# Editing a minibinder against 6-carboxy-5,6,7,8-tetrahydropterin synthase

The target was 6-carboxy-5,6,7,8-tetrahydropterin synthase from Eubacteriales.

Target sequence: MDLLFTVGVKREFEAAHKLEGDFGPASSLHGHTYQVEVEVSGKELDKKGVLFDLGHLKESLNKVIAPLHCRYLNELEAFKAKNPTAENVSKYILECLLPEIENKSKNIQRLKVTVWESSFAFACCSIEF

Starting binder: MDRVKIRIFGEDFDLPAESAEEVLAVLLKARGVDEAERRRILDFLRENIDAADDDEVLDYPPV

All structures and binding effects here were computed rather than measured, and may be mistaken.

## The binder's strands and their neighbors

The first variant changed glutamate 11 to methionine, in the binder's second strand, and arginine 31 to glutamine, in its first helix. It was predicted to grip the target far less firmly than the starting design, which remained the incumbent, or best design so far. Glu11 had hydrogen-bonded to target His69 and rested against that residue and Cys70, whereas methionine made no lasting contact. Gln31 still touched target Glu14 but, being uncharged, lost the salt bridge. New packing elsewhere apparently could not replace these polar links.

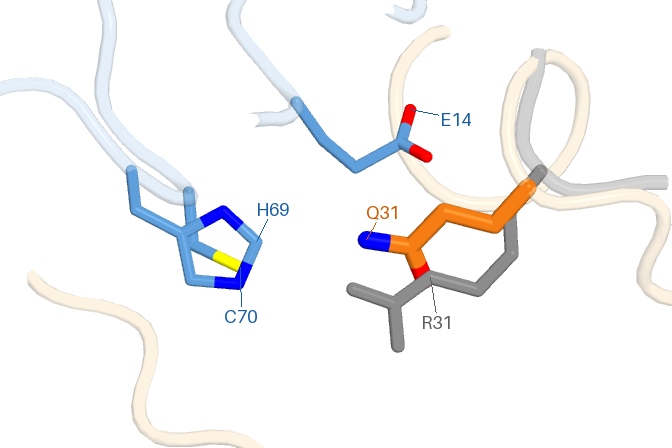
Arginine 31 to glutamine near target Glu14, His69 and Cys70, with the old side chain gray, the new one orange and target residues blue. Each close-up shows one of several predicted models, with close polar atoms joined by dashes; the discussion ignores those that don't recur across predictions.

Computationally, the binder carrying arginine 3 to histidine and leucine 15 to phenylalanine, in the first and second strands, bound less favorably than the incumbent. His3 escaped the like charge of target Arg71 but traded a salt bridge with target Glu75 for a hydrogen bond. Phe15 lay against Arg71, which leucine had only grazed, while binder Glu11 lost its packing on target His69. The forfeited charge pair may have outweighed the added contact.

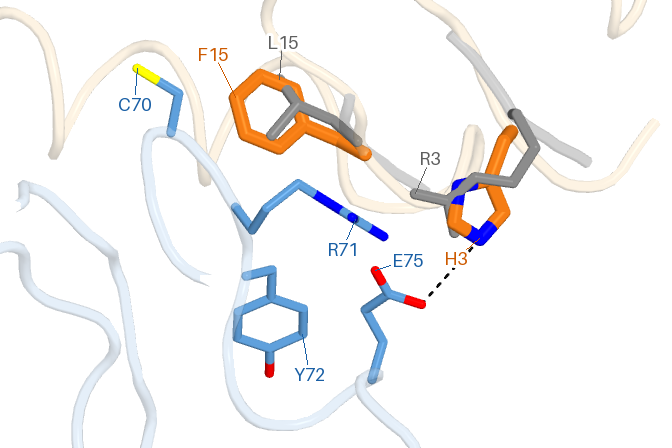
Leucine 15 to phenylalanine and arginine 3 to histidine, with target Cys70, Arg71, Tyr72 and Glu75.

With arginine 3 to lysine and glutamate 11 to alanine in place, the binder was predicted to fall far short of the incumbent. Lysine kept both the salt bridge to target Glu75 and the unfavorable closeness to Arg71. Alanine, short and unable to hydrogen-bond through its side chain, let go of target His69 and Cys70, making position 11 the likelier cause.

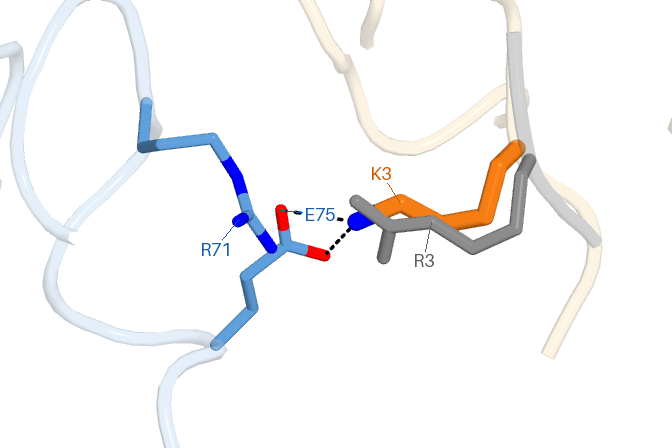
Arginine 3 to lysine, with target Arg71 and Glu75.

Aspartate 14 to asparagine, in the second strand, together with arginine 31 to glutamine yielded a much weaker predicted grip than the incumbent's. Asn14 preserved the packing and backbone hydrogen bond with target Arg71, and added a bond between its own backbone and that of target Cys70. Gln31 again gave up the salt bridge to target Glu14, a plausible source of the loss.

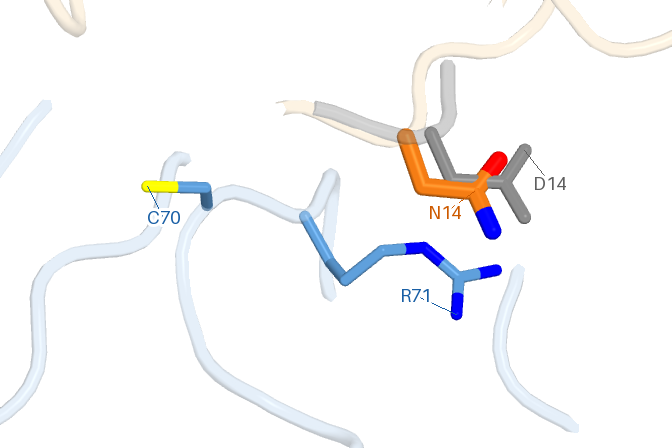
Aspartate 14 to asparagine, with target Cys70 and Arg71.

## The face of the first helix

The variant with valine 26 to isoleucine and alanine 30 to leucine was computed to bind less well than the incumbent. Ile26 touched target Leu29 and His30, as valine had. Leu30 extended alanine's contact with target Gly31 to Glu14 and His32, but binder Glu11 no longer packed against target His69. Extra bulk on the helix may have shifted how the strand sat.

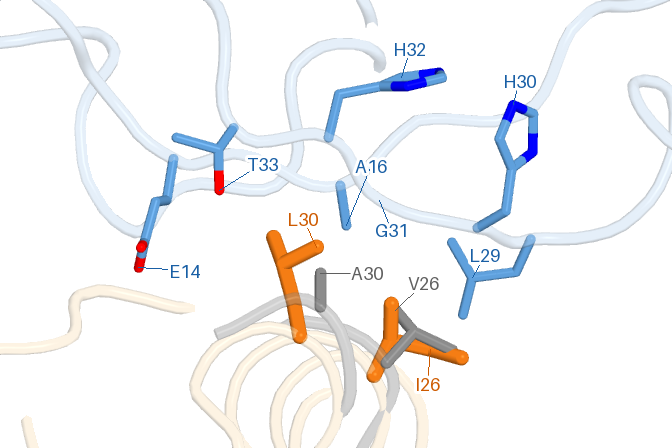
Valine 26 to isoleucine and alanine 30 to leucine, with target Glu14, Ala16 and Leu29 through Thr33.

With three helix edits, glutamate 22 to leucine, valine 26 to threonine and arginine 31 to tyrosine, the modelled binder badly underperformed the incumbent. Glu22 had only brushed target Leu29, but Val26 had leaned on Leu29 and His30, and Arg31 had paired with target Glu14. Tyrosine could not supply that charge. No reliable binding arrangement emerged, so the new contacts were unknown.

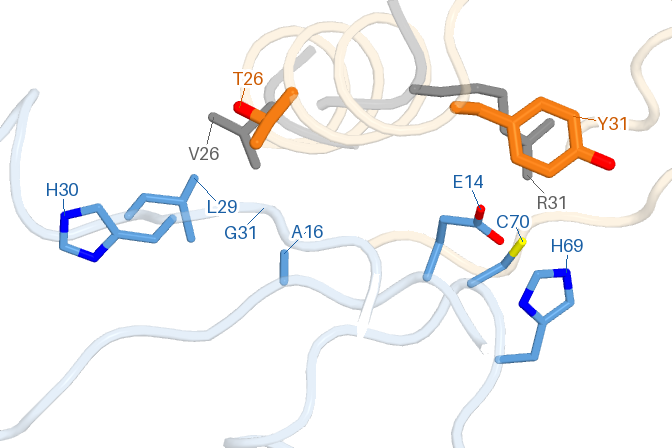
Valine 26 to threonine and arginine 31 to tyrosine, with target Glu14, Ala16, Leu29, His30, Gly31, His69 and Cys70.

## Strand and helix around target Cys70 and Arg71

Phenylalanine 13 to tyrosine and aspartate 14 to asparagine, both in the second strand, gave a binder expected to grip about as firmly as the incumbent, which stayed. Tyr13 kept an aromatic ring on target Cys70, and Asn14 retained the packing and backbone bond with target Arg71. Asparagine's being tolerated here suggested that Gln31 had been the costly edit in their earlier pairing.

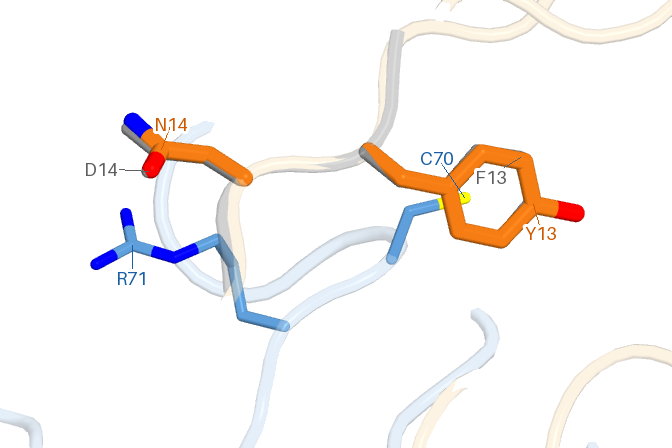
Aspartate 14 to asparagine and phenylalanine 13 to tyrosine, with target Cys70 and Arg71.

The next variant combined aspartate 14 to glutamate and proline 16 to lysine, in the strand, with alanine 30 to histidine, in the helix. Its computed binding compared unfavorably with the incumbent's. Glu14 kept aspartate's contacts, and His30 added hydrogen bonds to target Gly31 and Thr33. Lys16 gained a backbone bond to target Glu75 but abandoned Tyr72, against which proline had rested. Binder Glu11 also lost its packing on target His69. The added hydrogen bonds seemingly did not repay the lost packing.

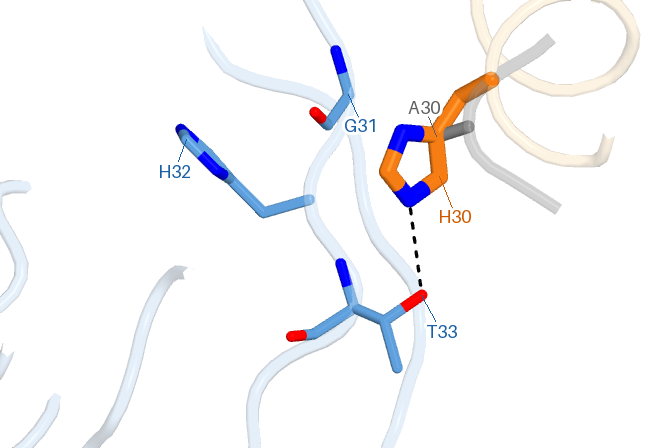
Alanine 30 to histidine, with target Gly31, His32 and Thr33.

With glutamate 11 to asparagine and phenylalanine 13 to arginine in the strand, and valine 23 to tyrosine in the helix, predicted binding fell far below the incumbent's. The variant could not be placed on the target with confidence. The edits had disturbed three footholds at once: the bond to target His69, the ring on Cys70, and valine's compact hydrophobic contact with Leu29 and Tyr72. Blame could not be assigned among them.

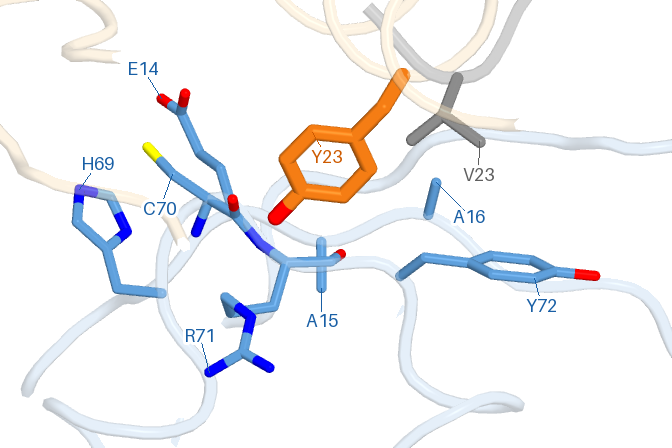
Valine 23 to tyrosine, laid onto the earlier design's pose, with target Glu14 through Ala16 and His69 through Tyr72.

Aspartate 12 to valine and phenylalanine 13 to tyrosine, both in the strand, yielded a firmer predicted grip, and this variant became the incumbent. Val12 only skimmed target Cys70, like the aspartate before it, and Tyr13 kept the ring contact there. Binder Leu15 settled against target Arg71 and binder Ala30 against target His32, while binder Glu11 and Leu27 drew away from Cys70. These shifts did not clearly explain the gain. Valine suits strands and may have steadied this one, though neither edit was tested alone.

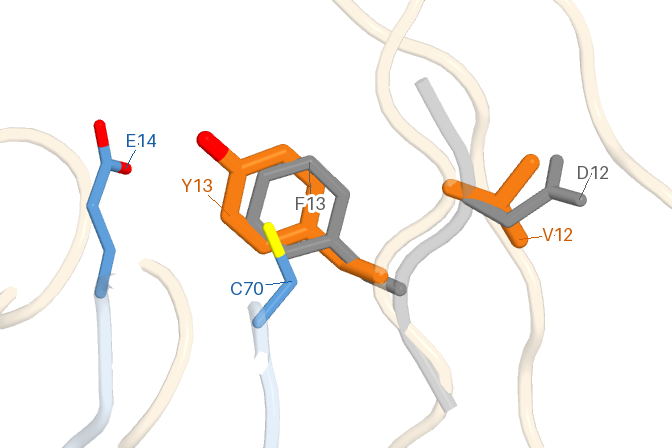
Phenylalanine 13 to tyrosine and aspartate 12 to valine, with target Glu14 and Cys70.

Computationally, the binder carrying valine 12 to arginine in the strand, with leucine 27 to methionine and arginine 31 to threonine in the helix, bound less favorably than the new incumbent. Arg12 stayed peripheral, and Met27 kept leucine's packing on target Ala15 and Ala16 while reaching Cys70. Thr31 touched target Glu14 without a salt bridge, again suggesting that contact alone could not replace the charge.

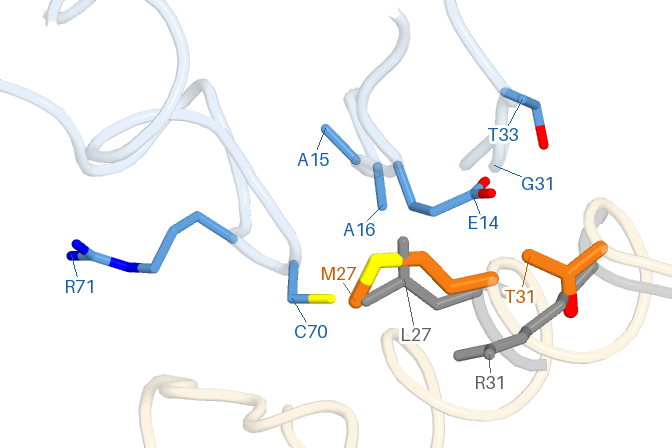
Leucine 27 to methionine and arginine 31 to threonine, with target Glu14, Ala15, Ala16, Gly31, Thr33, Cys70 and Arg71.

With glutamate 11 to threonine and valine 26 to serine in place, the modelled binder underperformed the incumbent. The shorter Thr11 lost the hydrogen bond to target His69, probably a costly change. On the helix, Ser26 kept target His30 but released Leu29, and binder Leu27 regained target Cys70.

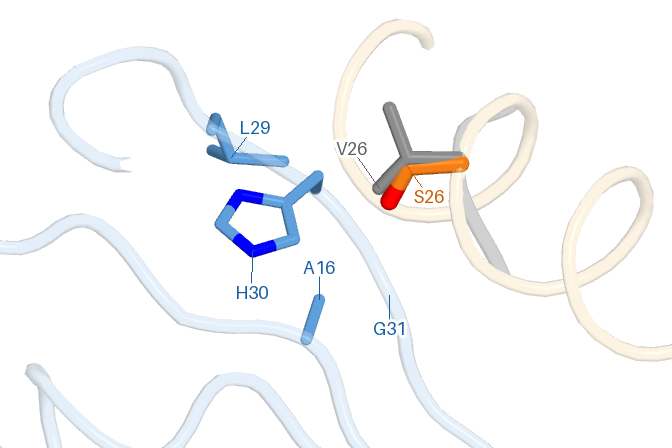
Valine 26 to serine, with target Ala16, Leu29, His30 and Gly31.

Leucine 15 to aspartate, in the strand, and leucine 27 to isoleucine, in the helix, produced a far weaker predicted grip than the incumbent's, with no trustworthy bound structure. The leucines had lain against target Arg71 and against target Ala15 and Ala16, respectively. Aspartate removed a hydrophobic side chain and isoleucine branches close to the backbone, so either could have upset the fold or the fit.

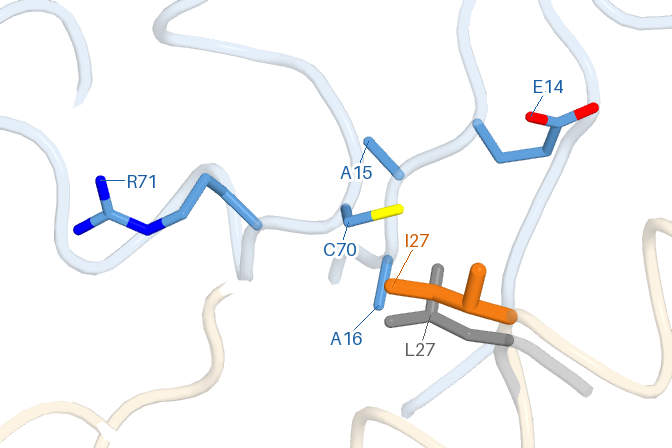
Leucine 27 to isoleucine, with target Glu14, Ala15, Ala16, Cys70 and Arg71.

The variant with proline 16 to valine and valine 26 to phenylalanine was computed to bind much less well than the incumbent. Like lysine earlier, Val16 formed a backbone bond to target Glu75 but left Tyr72. Phe26 reached no partners beyond target Leu29 and His30, and its large ring may have crowded the helix.

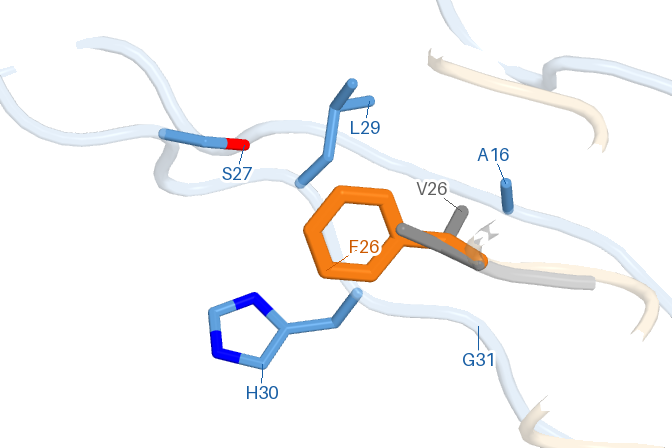
Valine 26 to phenylalanine, with target Ala16, Ser27, Leu29, His30 and Gly31.

## The helix contact patch and the loops

With methionine 1 to serine, at the binder's N-terminus, and valine 26 to alanine, the binder was predicted to outbind the incumbent, and replaced it. Position 1 had no stable target contact before or after. Ala26 touched target His30 but no longer Leu29, while binder Leu27 regained target Cys70 and binder Leu15 left target Arg71. A small, helix-favoring residue may have let the helix seat better, although Ser1 could also have contributed. Serine at 26 had made similar contacts, but alongside the loss of Glu11.

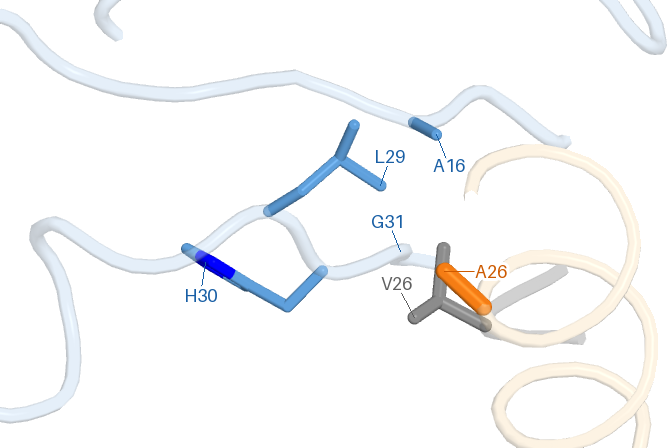
Valine 26 to alanine, with target Ala16, Leu29, His30 and Gly31.

Proline 16 to tryptophan and leucine 27 to isoleucine yielded a binder expected to grip far less firmly than this incumbent. Trp16 hydrogen-bonded to target Glu75 but, like the other replacements for proline, lost Tyr72. Ile27 kept target Ala15, Ala16 and Cys70. The missing tyrosine contact was the visible suspect, though isoleucine's shape could also have hurt.

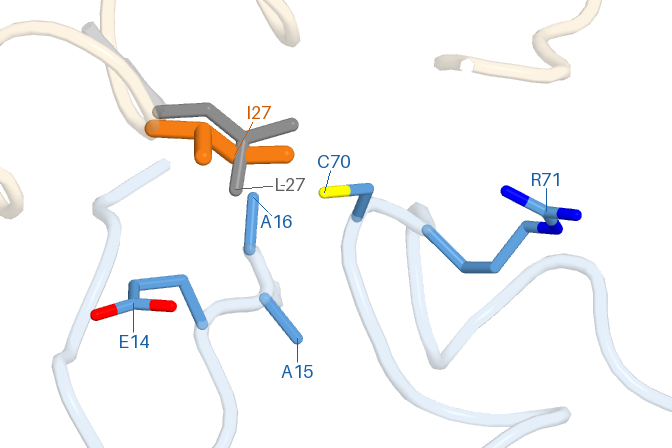
Leucine 27 to isoleucine, with target Glu14, Ala15, Ala16, Cys70 and Arg71.

Computationally, the binder carrying valine 12 to glutamine and leucine 27 to lysine bound far less favorably than the incumbent, and found no dependable position on the target. Val12 had been at the edge of the interface, but Leu27 had nestled against target Ala15, Ala16 and Cys70. That nonpolar patch probably could not accommodate a charge.

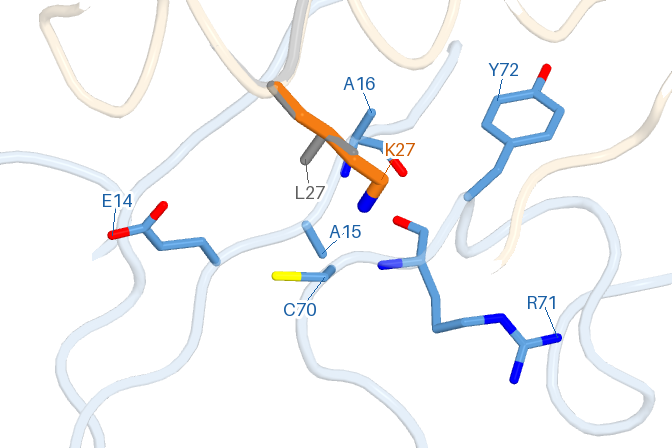
Leucine 27 to lysine, laid onto the earlier design's pose, with target Glu14, Ala15, Ala16, Cys70, Arg71 and Tyr72.

With three loop edits, serine 19 to asparagine, aspartate 59 to glutamate and proline 61 to glutamate, the binder was predicted to outbind the incumbent, and took its place. Ser19 had grazed target Tyr72, and Asn19 lightly touched both Tyr72 and Leu29. Positions 59 and 61 made no persistent target contact in either form. The contacts did not explain the improvement.

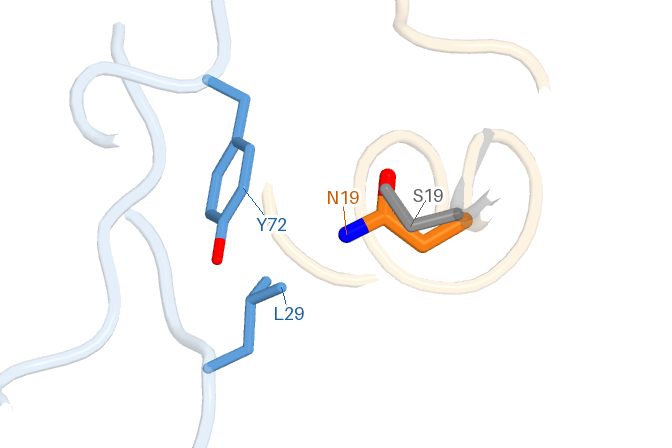
Serine 19 to asparagine, with target Leu29 and Tyr72.

## What the target asked of a binder

That last variant was the best overall, carrying Ser1, Val12, Tyr13, Asn19, Ala26, Glu59 and Glu61. It was predicted to bind far better than the starting design, with a confidently modelled interface.

Final binder: SDRVKIRIFGEVYDLPAENAEEVLAALLKARGVDEAERRRILDFLRENIDAADDDEVLEYEPV

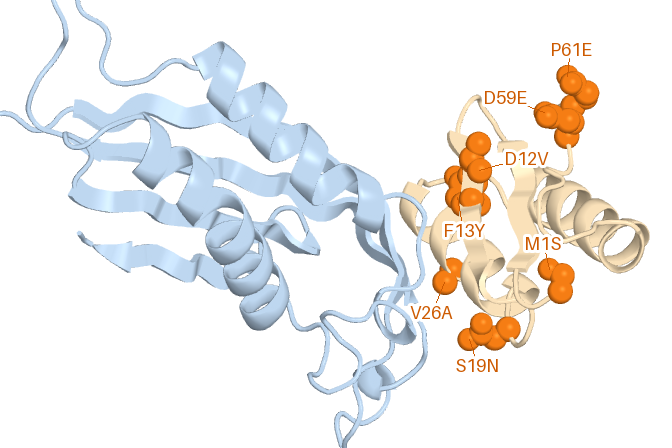
The final complex, with the target pale blue, the binder pale orange and side chains that differ from the start as orange spheres.

The predictions favored keeping three polar links: binder Glu11 to target His69, binder Arg31 to target Glu14, and a positive residue at binder position 3 to target Glu75. Along the strand, they favored an aromatic ring at 13 against target Cys70, aspartate or asparagine at 14 with its backbone bond to target Arg71, and proline at 16 against target Tyr72. On the helix, they favored hydrophobic Val23 on target Leu29 and Tyr72, Leu27 on target Ala15, Ala16 and Cys70, and small alanines at 26 and 30 facing target His30 through His32.

Because edits came in groups, each preference remained an inference. The predictions argued against bulk at 26 or 30, charge at 27, removing the charge at 11 or 31, and trading the Tyr72 contact for extra hydrogen bonds.